Designing an antibody against a Rubisco small subunit

The starting design is an antibody Fv that sits mainly on helices of its target, ribulose bisphosphate carboxylase small subunit 1 from Hydrogenovibrio marinus. All structures and binding effects here are computed, not measured.

Target: MSQELDYPSSLSAPTSRKAETFSYLPKMTTDQIKAQVEYIISKGWNPAIEHSEPENAFSYYWYMWKLPMFGDTDANVVLAEVDACIKANPNNHVRLIGYDNYAQSQGANMLVKRGDM

Starting design: VH: QVQLVESGGGVVRPGRSLRLSCAASGFTFRSYAMNWVRQAPGKGLEWVAYIYDEGNIKYYRDSVKGRFTISRDDSKNTLYLQMNSLRTEDTAVYYCARTTPYSSDDFLFTDAMDVWGLGTTVTVSS VL: DIVMTQSPLSLSVTPGEPASISCRSSQSLLNFWDQYELDWYLQKPGHSPQLLIYLASNRASGVPDRFSGSGSGTEYTLKISRVEAEDVGVYYCMQTKRFPMTFGQGTKLEIK

HC and LC mark the antibody's heavy and light chains, and residues without either label are the target's. Numbering is sequential along each chain.

HC Y52 hydrogen-bonds to E81, while HC D53 pairs with K66. HC Y102, HC F107 and HC F109 lie against the helices, as do LC F32 and LC W33. HC D111 and LC E37 form salt bridges with K87.

Step 1. Would you expect Y to R at HC position 52 to help the antibody engage its target?

Result: No, it is predicted to hinder engagement. Tyrosine hydrogen-bonds to E81 and rests against E81 and A84. Arginine offers only a salt bridge to E81, and HC E54 replaces HC D53 as the partner of K66. The new charge pair may not repay the lost packing.

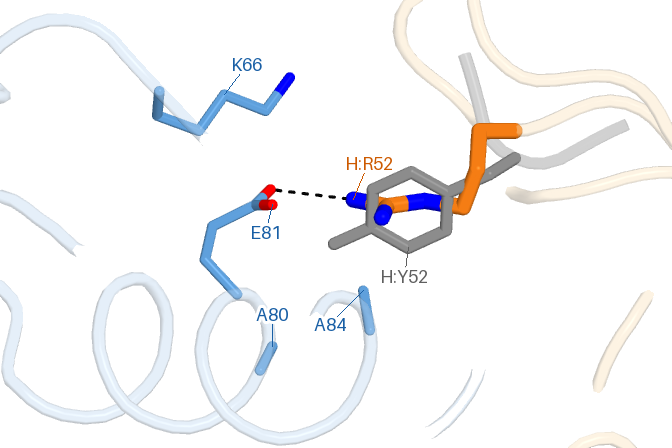
Y to R at HC 52 near K66, A80, E81 and A84, with the old side chain gray, the new orange and target residues blue. Dashes in these pictures mark polar contacts in a single prediction; the text follows the consensus of the predictions, so the two can differ.

Step 2. Would Y to L at HC 59, Y to F at HC 102, D to W at HC 111 and F to M at LC 32 together count as affinity-maturing?

Result: No, predicted affinity falls sharply. The variant cannot be placed reliably, so its contacts are unknown. Removing the HC D111 charge that pairs with K87, or the LC F32 ring that lies against I33, I86 and V112, could contribute.

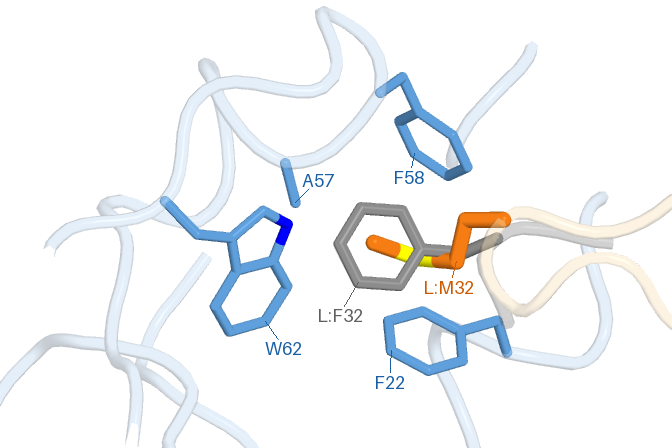
F to M at LC 32, with the old binder laid onto the new pose near target F22, A57, F58 and W62.

Step 3. Does Y to M at HC position 52 leave binding intact?

Result: No, it impairs predicted binding. Methionine touches W65 and A84 but loses the hydrogen bond to E81, and the bridge from HC D53 to K66 disappears. Taken with step 1, this suggests the position needs both packing and a polar link.

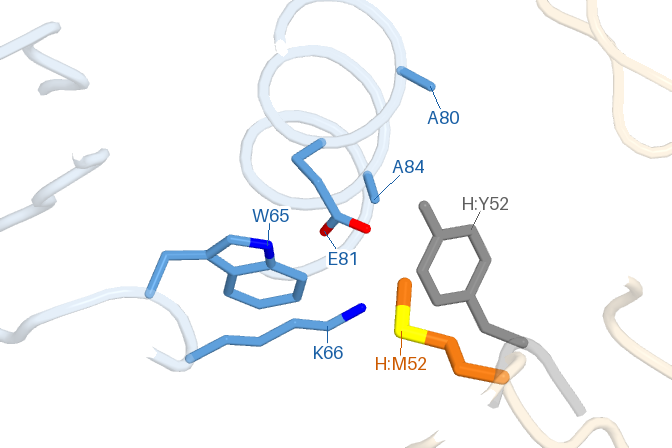
Y to M at HC 52 near target W65, K66, E81 and A84.

Step 4. Is a variant with Y to R at HC 52, D to Y at HC 53, Y to L at HC 102 and F to L at HC 109 a stronger binder?

Result: Yes, it is predicted to be stronger, and it replaces the start as the baseline. HC R52 now both bridges to E81 and rests on A84. HC Y53 hydrogen-bonds to E81, leaving K66 to HC E54. HC L102 keeps only the N76 contact, and HC L109 trades L79 for A80 while retaining D83. Arginine alone hurt, so its context seems to matter, but no single substitution can take the credit.

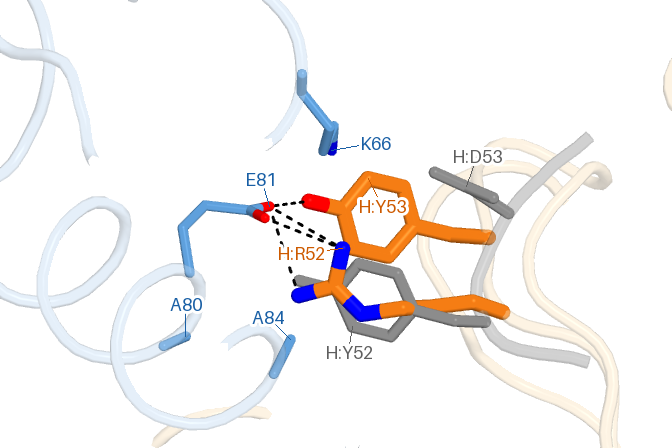
Y to R at HC 52 and D to Y at HC 53 near target K66, A80, E81 and A84.

Step 5. How does a variant with R to N at HC 52, D to W at HC 105, F to H at HC 107 and D to Y at LC 34 fare against the baseline?

Result: It is predicted to fare far worse, with no dependable binding position. In the baseline, HC R52 pairs with E81, LC D34 pairs with K27, and HC F107 covers T30, N76 and L79. Disturbing any of these could matter.

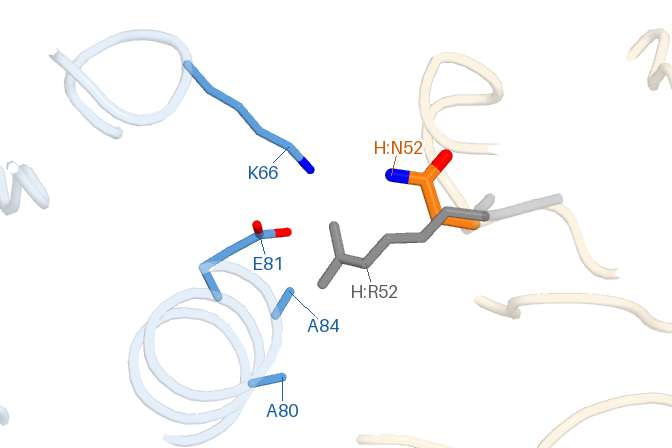
R to N at HC 52 near target K66, A80, E81 and A84.

Step 6. Should R to I at HC position 52 help engagement?

Result: No, it is expected to hinder it. Isoleucine only grazes K66 and A84 and has no charge to offer E81. This again suggests that a hydrophobic side chain is not enough here.

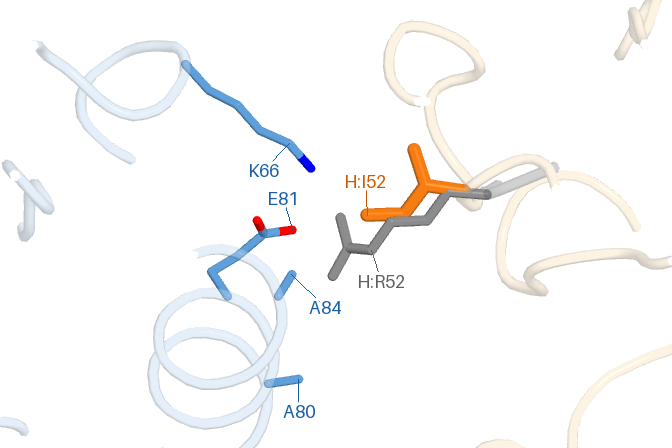
R to I at HC 52 near target K66, E81 and A84.

Step 7. Would E to Y at HC position 54 mature affinity?

Result: No, computed affinity stays about flat, and the baseline stands. Glutamate bridges to K66 but sits near the negative E81, whereas tyrosine makes no lasting contact. Losing an attraction and a repulsion together may roughly cancel out.

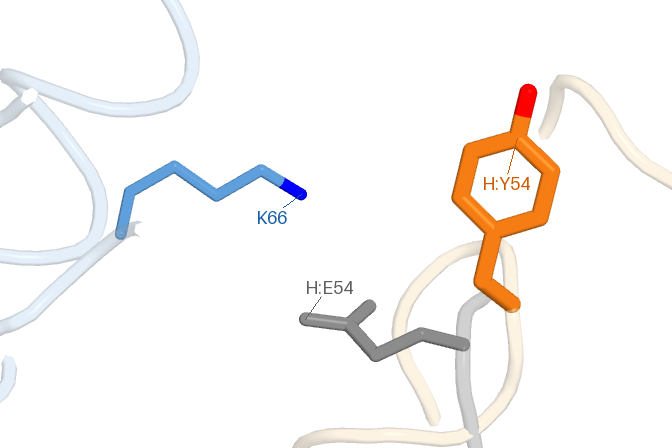
E to Y at HC 54 near target K66.

Step 8. Do E to D at HC 54, N to S at HC 56, L to Y at HC 102 and R to K at LC 98 leave binding intact?

Result: No, modelled binding suffers. HC D54 keeps the K66 bridge, and the backbone around HC S56 hydrogen-bonds to the target's N-terminus. However, HC 102 leaves N76, HC R52 leaves A84 and HC L109 leaves A80. The lost helix packing may outweigh the new bonds.

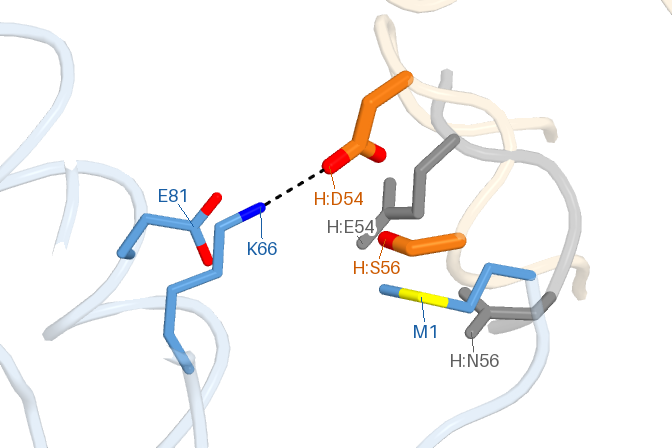
N to S at HC 56 and E to D at HC 54 near target M1, K66 and E81.

Step 9. Do L to Y at HC 102 and K to Y at LC 97 make a stronger binder?

Result: No, it is predicted to be slightly weaker. HC Y102 adds hydrogen bonds to D74 and the V77 backbone, plus packing against V77 and A80. Either residue at LC 97 merely brushes K87. Losses elsewhere, including the bridge from LC D34 to K27, may offset the gains.

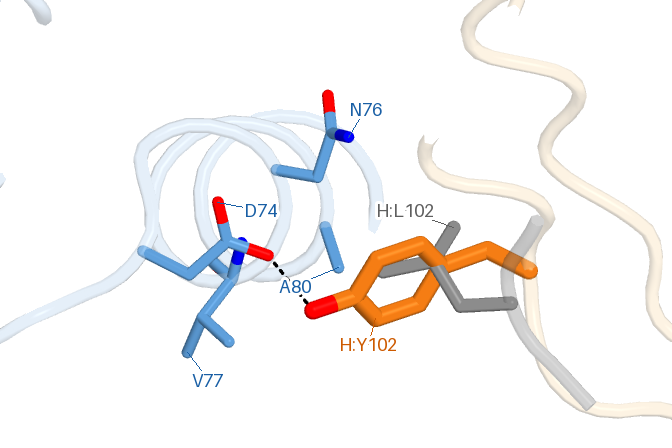
L to Y at HC 102 near target D74, N76, V77 and A80.

Step 10. How does pairing S to D at HC 103 with T to S at LC 96 compare with the baseline?

Result: It is predicted to fare about equally and is not kept. HC 103 still hydrogen-bonds to N76, and LC 96 to K87. Both use their backbones, which probably explains why the side chains can change.

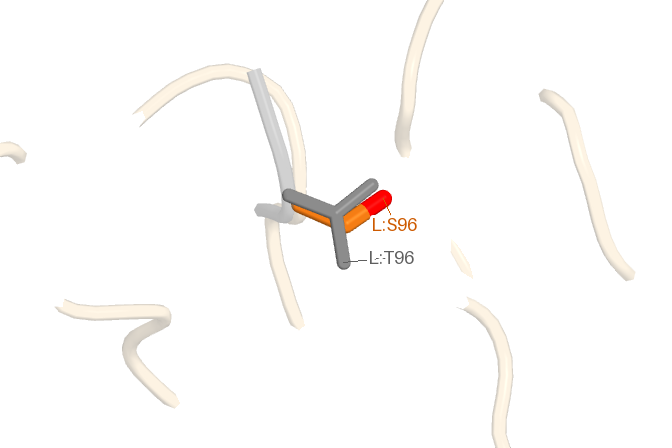
T to S at LC 96, with no target residue near enough to draw.

Step 11. Would you expect L to S at HC position 102 to help?

Result: No, modelled engagement seems unaffected, and leucine stays. Serine gives up the packing against N76 and only skims A80, suggesting that this side chain carries little of the interface.

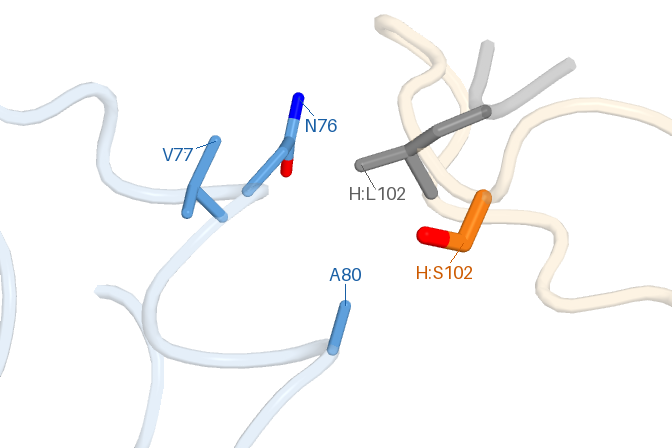
L to S at HC 102 near target N76, V77 and A80.

Step 12. Would L to H at HC 102 with F to Y at LC 32 be affinity-maturing?

Result: No, predicted affinity erodes greatly. Histidine touches A80 instead of N76. Tyrosine keeps the phenylalanine's packing and adds hydrogen bonds involving K27 and V112. These contacts do not explain the drop. Burying a hydroxyl among hydrophobic residues can be costly, but neither substitution is tested alone.

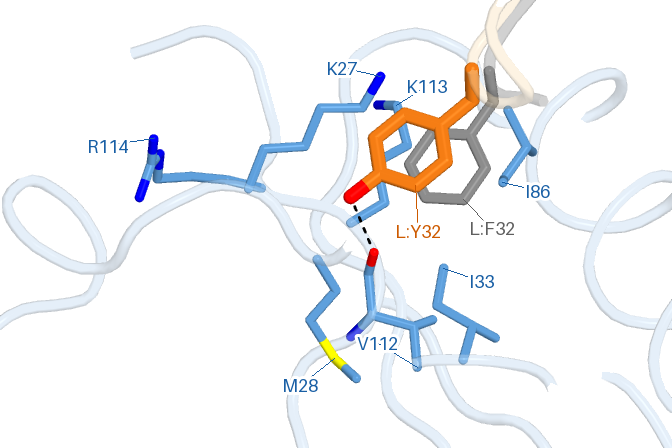
F to Y at LC 32 near target K27, I33, I86, V112 and K113.

Step 13. Does binding stay intact with I to F at HC 57 and F to D at HC 107?

Result: No, it is predicted to be severely impaired. HC 57 still leans on W65. HC 107 exchanges its packing against T30, N76 and L79 for a salt bridge to K34, and HC E54 loses K66. Uncovering the helix surface is a plausible cause, though the two substitutions cannot be separated.

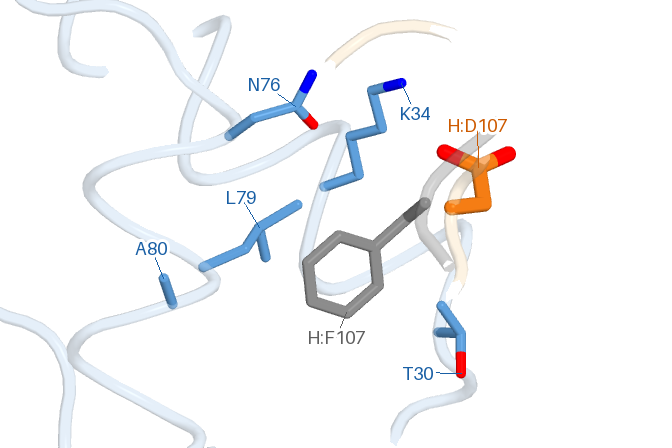
F to D at HC 107 near target T30, K34, N76 and L79.

Step 14. Is the variant with T to I at HC 100 and S to E at HC 104 a stronger binder?

Result: Yes, slightly stronger by prediction, and it becomes the baseline. HC 100 has no stable target contact before or after. HC 104 loses its backbone hydrogen bond to N76, while HC L102 gains V77. The small benefit may come from an adjustment of the loop.

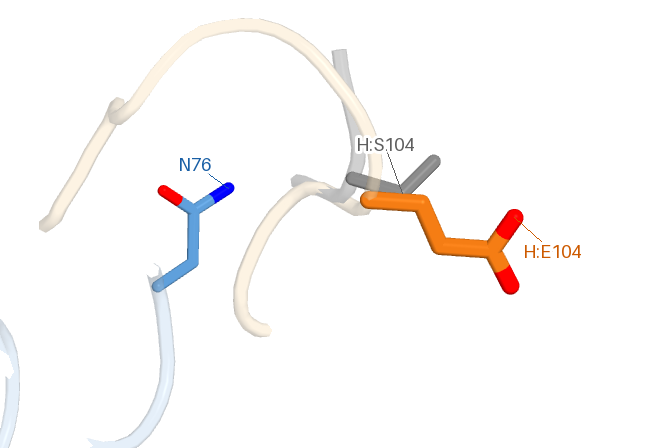
S to E at HC 104 near target N76.

Step 15. How does N to S at HC position 56 fare against the baseline?

Result: It fares better in the prediction and is carried forward. Asparagine has no lasting contact, serine just grazes K66, and HC Y53 loses its hydrogen bond to E81, so the contacts leave the gain unexplained. The same substitution was in the losing set of step 8, a reminder that a group's outcome need not apply to each member.

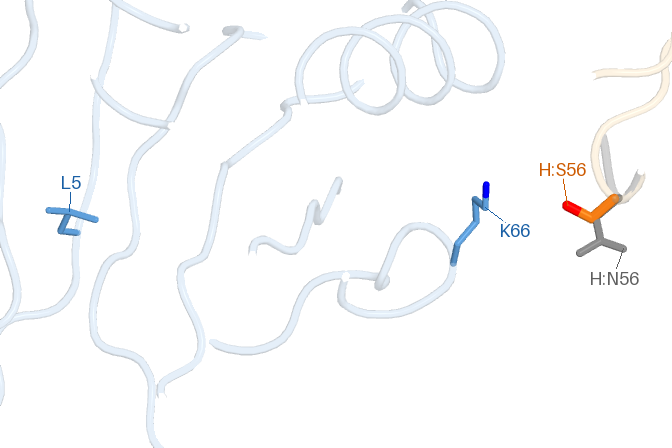
N to S at HC 56 near target L5 and K66.

Step 16. Should E to R at HC position 54 help the antibody engage?

Result: No, predicted engagement is about the same, and glutamate stays. Arginine makes no persistent contact, shedding both the K66 bridge and the repulsion from E81. As in step 7, these may balance.

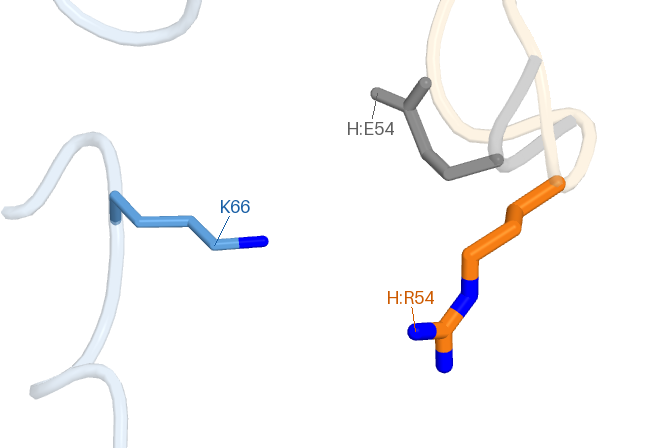
E to R at HC 54 near target K66.

The best design overall comes from step 15 and is predicted to bind far better than the start, with a confidently modelled interface. It carries the substitutions of steps 4, 14 and 15.

Final design: VH: QVQLVESGGGVVRPGRSLRLSCAASGFTFRSYAMNWVRQAPGKGLEWVAYIRYEGSIKYYRDSVKGRFTISRDDSKNTLYLQMNSLRTEDTAVYYCARTIPLSEDDFLLTDAMDVWGLGTTVTVSS VL: DIVMTQSPLSLSVTPGEPASISCRSSQSLLNFWDQYELDWYLQKPGHSPQLLIYLASNRASGVPDRFSGSGSGTEYTLKISRVEAEDVGVYYCMQTKRFPMTFGQGTKLEIK

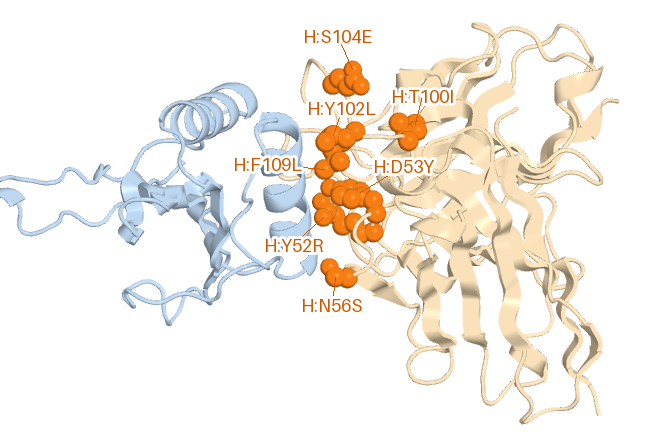
The final complex, with the target pale blue, the binder pale orange and side chains that differ from the start as orange spheres.

What does this target want from a binder? The predictions favor aromatic cover for its helices: HC F107 over T30 and L79, LC F32 against I33, I86 and V112, and the unvaried LC W33 against V82 and D83. Around these, the best design keeps acidic side chains opposite lysines, with HC D111 and LC E37 at K87 and LC D34 at K27.

HC 52 appears to need both a polar link to E81 and packing on A84, which arginine supplies alongside HC Y53, HC L102 and HC L109. Serine is favored at HC 56 in the final setting, while HC 54, HC 103 and LC 96 tolerate some change.

The predictions argue against a purely hydrophobic residue at HC 52. They also caution against replacing HC F107 or LC F32, although those were only changed in combinations. An added salt bridge or hydrogen bond does not ensure better predicted binding, particularly when it costs packing.